# Fitting a helical minibinder to a TfoX domain protein

The target was a bacterial TfoX N-terminal domain-containing protein: MTGSTDGTYAASLARFEALVASTPGVERKGATMPYTSLHGHMFSFLTKEGTLALRLPAGTREAFLTKYKTRLCEQHGHVMVEYVVVPSAILARPAALRPYFEASVAYVRSLPPKATTRPAKKTAAKKTAAKKTAAKKTAAKKTAAKKTTAKKR

The starting design was a 69-residue minibinder: SEERRKRIKEKMELFMKLAEKAIEKIENGEDDDEIESILFEMRPIYYFFKDQGEKEAVRISAKYLKLLQ

The two are predicted to dock like this:
């Protein structure tokens, strides 16, 4: 608190991490760009400027934009669909932000899980990774894309 | 214009640096979370090219995104 501002990247990161740490079932990912996701759906991220962007369902998104007089997140001039900018003053007030963060979590939990089709991941059949991947596919997604792609069943 | 061309060139250089970083991490078998964060940074640049009507930049960036996603 020694400076006249508290908007440093480090302060924003600490606030984001505290918010995530207090949210069951959510972990902070990414070293370069901190973010959260569930089942392949990203729902929050911290820009390199220390701005928190939060994905919200339509009604809640409109309420947030109006209440906090903020805007949709833009990166390189492109509007990031469904993401609001969380003003730094609101990031500093976890009690105000928590219901919206929880709404975001609930929203992405309601979405069907996503998978990646990156070629190198599938062919990186390292002895340990391949066994873990095959066991997971057999248990979780045996009925889905893996059997059509791999034809190993 | 010269300013527009400069901005397009700078965004393409950034996009390519990110793509090279993602390719390296994929080849090294690094965590999908790190790769996904890089892809998330790349996508807005692709849309910037679309918004600017830059057909060649769109084609190149779309190709890399399709390959890496």
């Amino acid at each position: 608190m020694t400076g006249s501002t508290d908007g440093t990247y480090a302060a924003s990161l600490a606030r984001f991490e505290a918010l995530v740490a207090s949210t069951p079932g959510v972990e902070r990912k990414g070293a370069t760009m901190p973010y959260t996701s569930l089942h392949g759906h990203m729902f929050s991220f911290l820009t390199k400027e220390g701005t928190l962007a939060l994905r919200l369902p339509a009604g809640t998104r409109e309420a947030f934009l109006t209440k906090y007089k903020t805007r949709l997140c833009e990166q390189h001039g492109h509007v990031m669909v469904e993401y609001v900018v969380v003003p730094s003053a609101i990031l500093a007030r976890p009690a105000a932000l928590r219901p919206y963060f929880e709404a975001s979590v609930a929203y992405v939990r309601s979405l069907p899980p996503k998978a990646t089709t990156r070629p190198a991941k599938k062919t990186a059949a390292k002895k340990t990774a391949a066994k873990k991947t095959a066991a997971k596919k057999t248990a979780a997604k045996k009925t889905a894309a893996k059997k059509t792609t791999a034809k190993k069943r | 214009s010269e300013e527009r061309r400069k901005r397009i060139k700078e965004k393409m250089e950034l996009f390519m640096k990110l793509a090279e970083k993602a390719i390296e991490k994929i080849e090294n078998g690094e965590d999908d979370d790190e790769i996904e964060s890089i892809l998330f940074e790349m996508r807005p640049i692709y849309y910037f090219f679309k918004d600017q009507g830059e057909k060649e930049a769109v084609r190149i960036s779309a190709k890399y995104l399709k390959l890496l996603q």

The binder's second helix lay across a patch of target strands and loops, with its Phe40 among the target's Met33, Met42, Phe45, Met80 and Tyr83. The acidic start of this helix met the target's Lys29 to Ala31 loop and Arg118, while its later turns faced the target loop carrying His76 and His78.

All structures and outcomes here were computed, not measured, and real binding may differ. Each variant was built from and compared with the reference, the best design up to that point.

## Along the second helix

Taken alone, the D33V variant was predicted to bind far less tightly than the reference. Binder Asp33 had rested against target Lys29 and made a backbone hydrogen bond to target Tyr35. Valine removed a possible repulsion from target Glu27, yet the binder could no longer be placed reliably. Aspartate may suit both the nearby lysine and the first turn of a helix better than a branched hydrocarbon does.

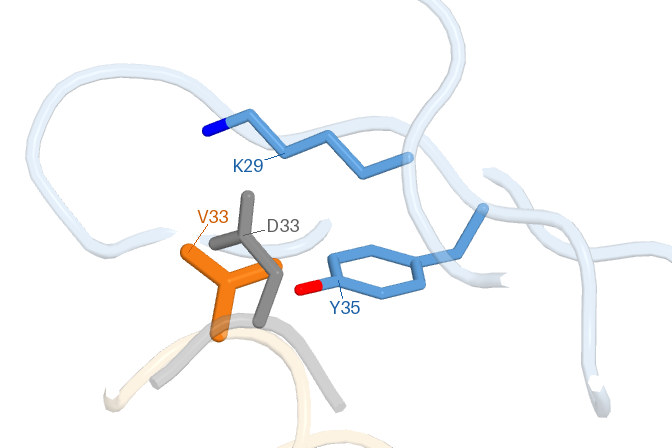
D33V laid onto the earlier pose near target Lys29 and Tyr35, with the old side chain gray, the new one orange and target residues blue. In every panel, a dashed line is a polar contact in that particular model; the discussion ignores those that don't recur across predictions.

Computed against the reference, E41K came out about flat for binding. Binder Glu41 had only grazed target Met33, whereas lysine packed against it in a shifted pose. Reversing the charge seemed to matter little in this setting, and glutamate stayed.

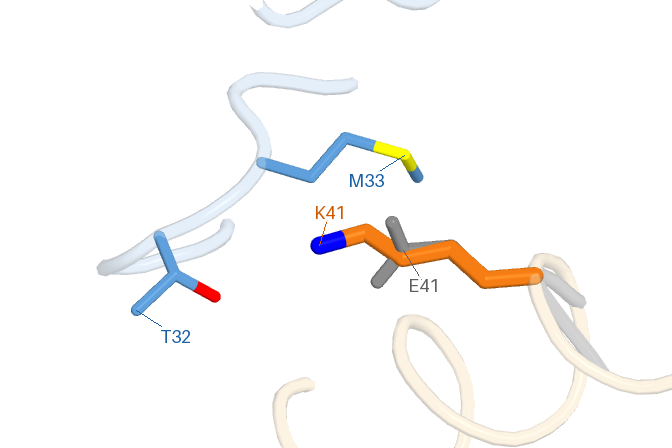
E41K near target Thr32 and Met33, with the old binder laid onto the new pose.

With Y47N, the binder was predicted to grip the target about as well as before. Asparagine leaned on target His78, as tyrosine had. In the shifted pose, binder Glu41 hydrogen-bonded to target His76 and binder Phe48 reached target Gly77, but binder Pro44 left target Met80. These changes may have cancelled, and the reference stood.

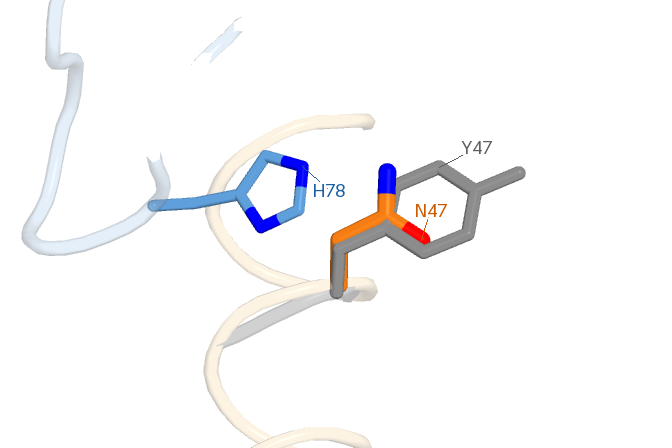
Y47N beside target His78, with the old binder laid onto the new pose.

The I45L+F48Q variant was expected to bind less tightly than the reference. Leucine preserved the packing of binder Ile45 on target His76, and glutamine lay against target Gly77, where binder Phe48 had merely brushed His76. These contacts did not explain the loss, and neither replacement could be blamed separately.

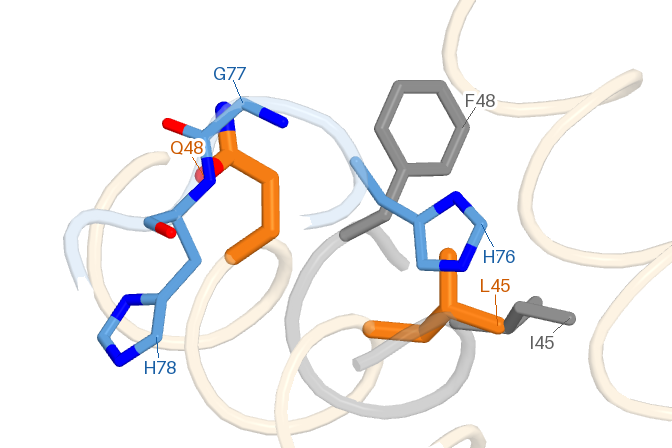
I45L+F48Q with target His76, Gly77 and His78.

## Around the target's Ala31 loop

For E34M+I45N, the computed outcome was strongly negative for binding. Binder Glu34 had packed against target Gly30 and Ala31 and hydrogen-bonded to the Ala31 backbone, while binder Ile45 had touched target His76. The variant gave no trustworthy pose. With two parts of the interface altered at once, the cost could not be divided between them.

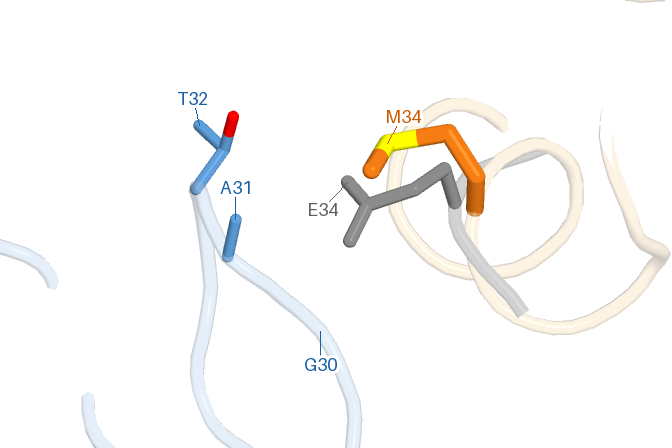
E34M laid onto the earlier pose beside target Gly30, Ala31 and Thr32.

With E34I, the binder's predicted grip was far worse than that of the reference. Here a replacement at position 34 was enough by itself to leave the placement uncertain. An isoleucine side chain cannot hydrogen-bond to the backbone of target Ala31, which suggested that the glutamate had helped fix this end of the helix.

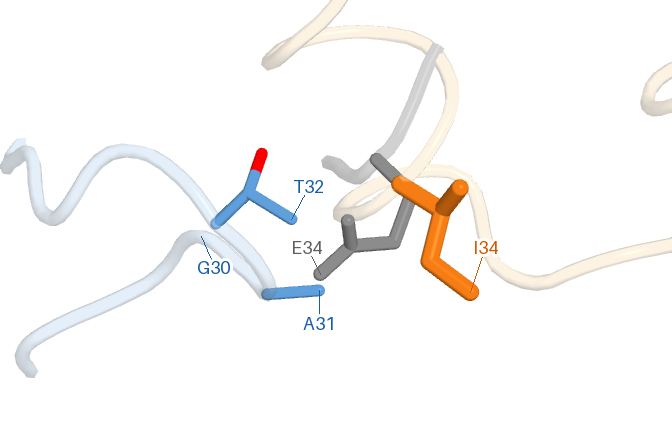
E34I with target Gly30, Ala31 and Thr32.

The G29E+E34Y variant was modelled as binding less tightly than the reference. Binder Gly29 had skimmed target Lys126, and glutamate there found no lasting partner. Binder Tyr34 packed against target Ala31 and Thr32 but lacked the backbone hydrogen bond. As the pose moved, binder Asp51 gained a hydrogen bond to target His78 and binder Phe40 lost target Tyr83. The ring may have partly compensated for the missing bond, though neither replacement was tested alone.

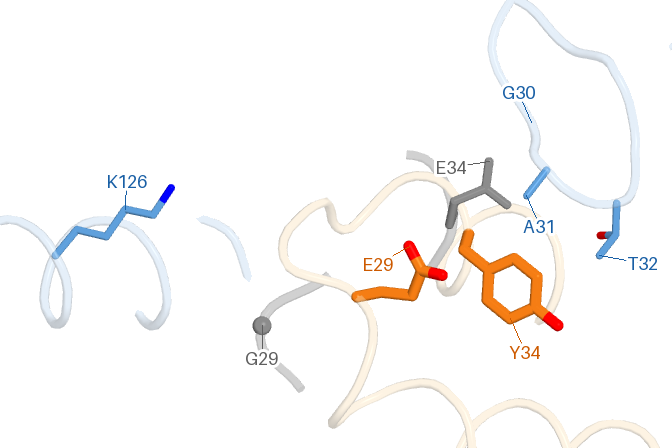
G29E+E34Y with target Gly30, Ala31, Thr32 and Lys126.

Set against the reference, K21Q left computed binding essentially level. Neither lysine nor glutamine at this position in the binder's first helix made a persistent target contact, which probably explained the indifference.

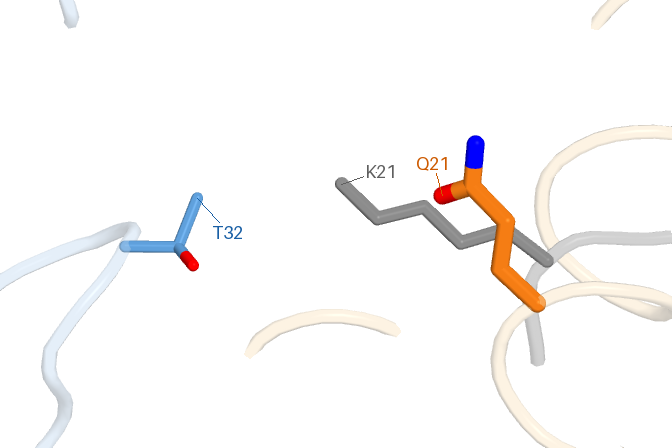
K21Q shown with target Thr32.

With E34P, the binder was expected to hold the target far more weakly, and no dependable pose emerged. Proline offers no equivalent of the glutamate's hydrogen bond to target Ala31, and it also constrains the backbone. Every replacement at binder position 34 had removed the carboxylate, the simplest common explanation for the losses. The starting design remained the reference.

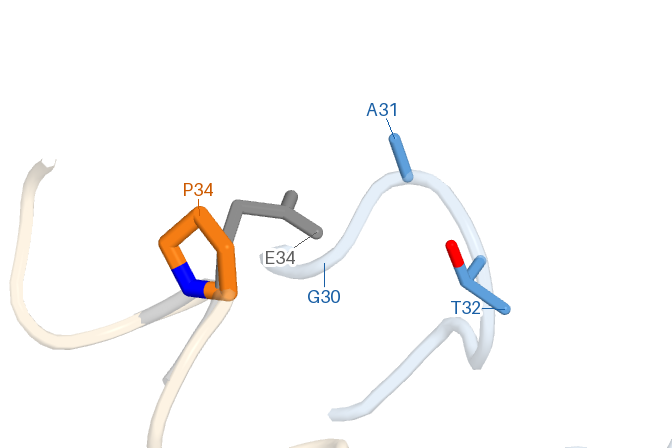
E34P laid onto the earlier pose beside target Gly30, Ala31 and Thr32.

## Facing the target's His76 loop

On its own, F48S was predicted to bind more tightly than the reference, and it was carried forward. The bulky binder Phe48 had hardly touched target His76, whereas serine hydrogen-bonded to that residue's backbone. Binder Lys11 also reached the His76 backbone, and binder Asp51 hydrogen-bonded to target His78. A short polar side chain probably matched the loop's exposed backbone better than the ring had.

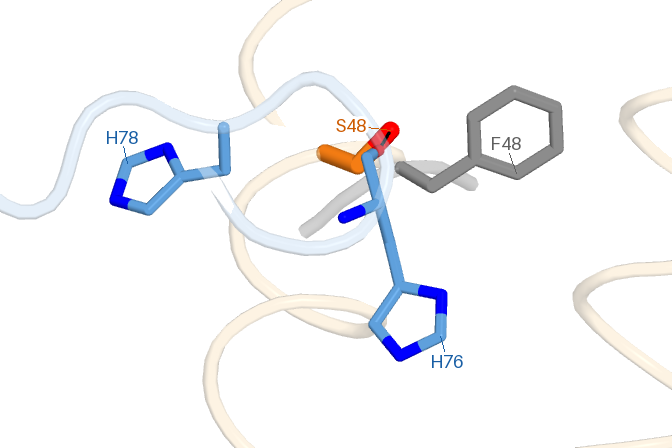
F48S with target His76 and His78.

Computed against this new reference, P44I was strongly positive for binding, and it too was kept. Binder Pro44 had contacted target Gln75 and Met80. Isoleucine retained both and added target His76 and His78, and in the shifted pose binder Glu41 packed against and hydrogen-bonded to His76. The larger hydrophobic side chain likely filled the space against the loop more fully. Removing a proline from within the helix may also have helped, by restoring a backbone hydrogen-bond donor.

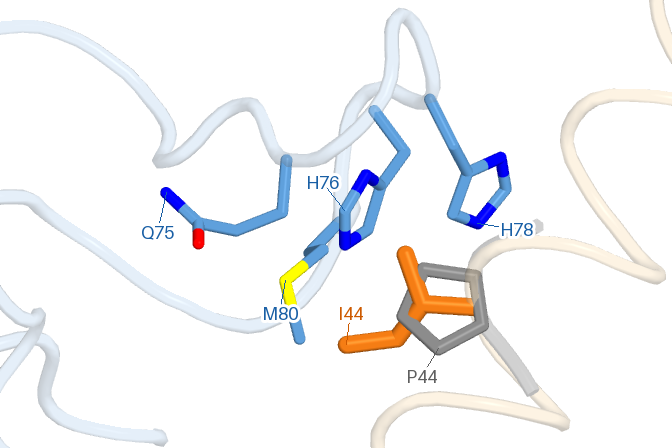
P44I among target Gln75, His76, His78 and Met80, with the old binder laid onto the new pose.

## The target's Arg118 segment and the binder's first helix

With D32E, the binder was predicted to grip about as well as the reference, which now carried P44I+F48S. Both acids at binder position 32 formed a salt bridge with target Arg118. The longer glutamate also touched target Lys121 in a shifted pose, to no evident benefit, and the variant was set aside.

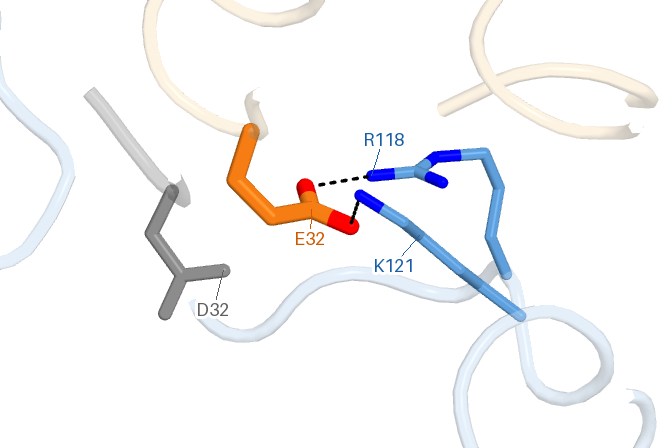
D32E with target Arg118 and Lys121.

Taken alone, L14I was expected to bind about as tightly as the reference. The pose moved, but leucine and isoleucine at this first-helix position both made only glancing contact with target His76. The side chain was probably too peripheral for its branching to matter.

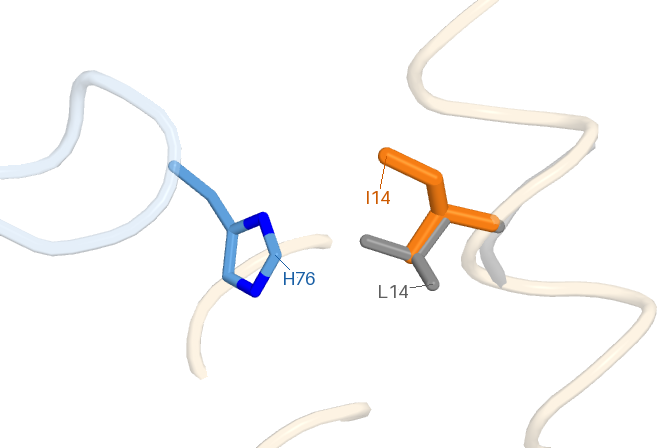
L14I near target His76, with the old binder laid onto the new pose.

The computed outcome for Q69E was roughly neutral for binding. In the reference, the binder's terminal Gln69 only brushed target Thr117 and Arg118. In the variant's shifted pose, Glu69 made backbone hydrogen bonds to target Thr116 and Thr117. Such bonds between a chain end and a loop may be worth little if both are mobile, and glutamine stayed.

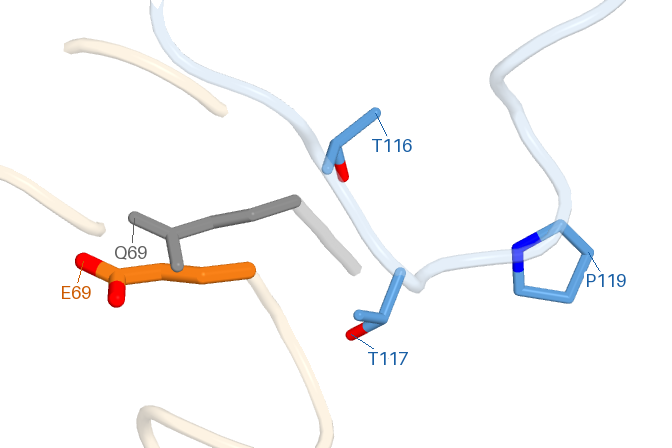
Q69E with target Thr116, Thr117 and Pro119.

With K11L+D32E, the binder was predicted to grip the target better, and this variant became the reference. The pose shifted, and binder Leu11 packed against target His76 in place of the lysine's hydrogen bond to its backbone. Binder Glu32 preserved the salt bridge to target Arg118. Because D32E alone had been neutral on the same background, K11L was the likelier source of the gain, although the two could have cooperated. Covering the histidine with leucine may be worth more than a hydrogen bond from a flexible lysine.

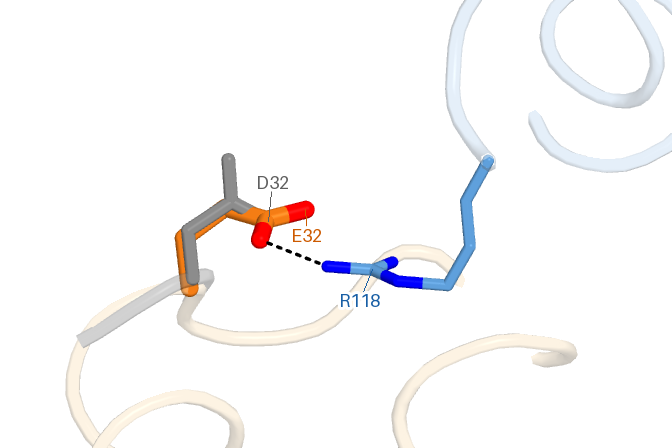
D32E beside target Arg118, with the old binder laid onto the new pose.

## The second helix beside the target's histidines

By itself, Y47S was modelled as binding about as tightly as the reference, and it was not adopted. Serine still touched target His78, as tyrosine and, earlier, asparagine had. Binder position 47 therefore appeared not to need an aromatic ring.

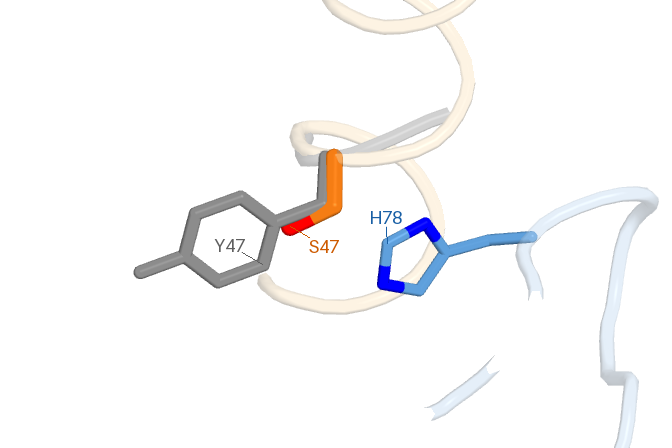
Y47S with target His78.

Computed against the reference, E41N was strongly negative for binding. Binder Glu41 had packed against target His76 and hydrogen-bonded to it, but the shorter, neutral asparagine scarcely reached target His76 or Met33. The pose shifted, breaking the salt bridge from binder Glu32 to target Arg118 and parting binder Phe40 from target Tyr83. E41K had been tolerated in a design that lacked the His76 bond, so this position probably became important once the pose brought the two residues together.

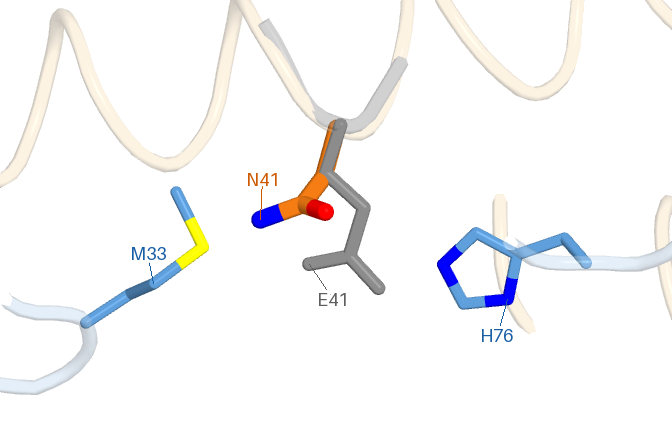
E41N with target Met33 and His76.

## What the target wants from a binder

The best design carried K11L+D32E+P44I+F48S and was predicted to bind far better than the start, with a confidently modelled interface: SEERRKRIKELMELFMKLAEKAIEKIENGEDEDEIESILFEMRIIYYSFKDQGEKEAVRISAKYLKLLQ

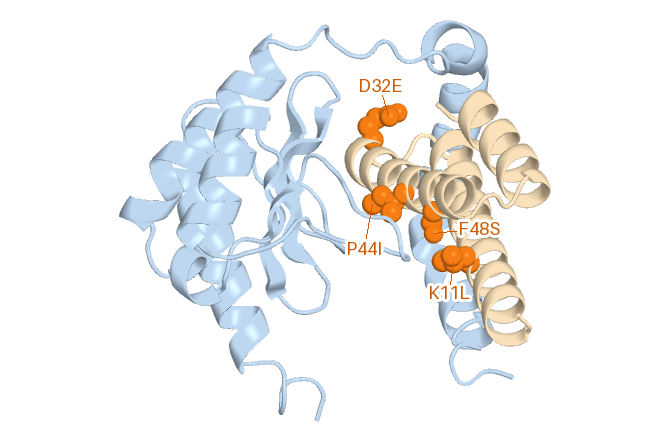
The whole final complex, with the target pale blue, the binder pale orange and the side chains that differ from the start as orange spheres.

The predictions favored a hydrophobic center on the binder's second helix. Binder Phe40, never itself varied, sat against target Met42, Phase45, Met80 and Tyr83, and isoleucine in place of proline at position 44 gave the largest single gain. Around target His76 they favored a mixture of packing and hydrogen bonds from the binder: aliphatic side chains at 11, 44 and 45, glutamate at 41, and a small hydroxyl at 48 to meet the loop backbone. Binder Asp51 added a hydrogen bond to target His78.

At the start of the helix, the predictions favored acids: aspartate at 33 beside target Lys29, glutamate at 34 for the backbone of target Ala31, and either acid at 32 for target Arg118. Binder Glu36, also untested, ended up forming a salt bridge with target Lys29 and hydrogen bonds with target Tyr35 and Ser37.

Binder positions 14, 21, 47 and 69 tolerated the replacements tried. The changes to avoid, as modelled, were valine at 33, a hydrophobic residue or proline at 34, and shortening Glu41 to asparagine once it had engaged target His76.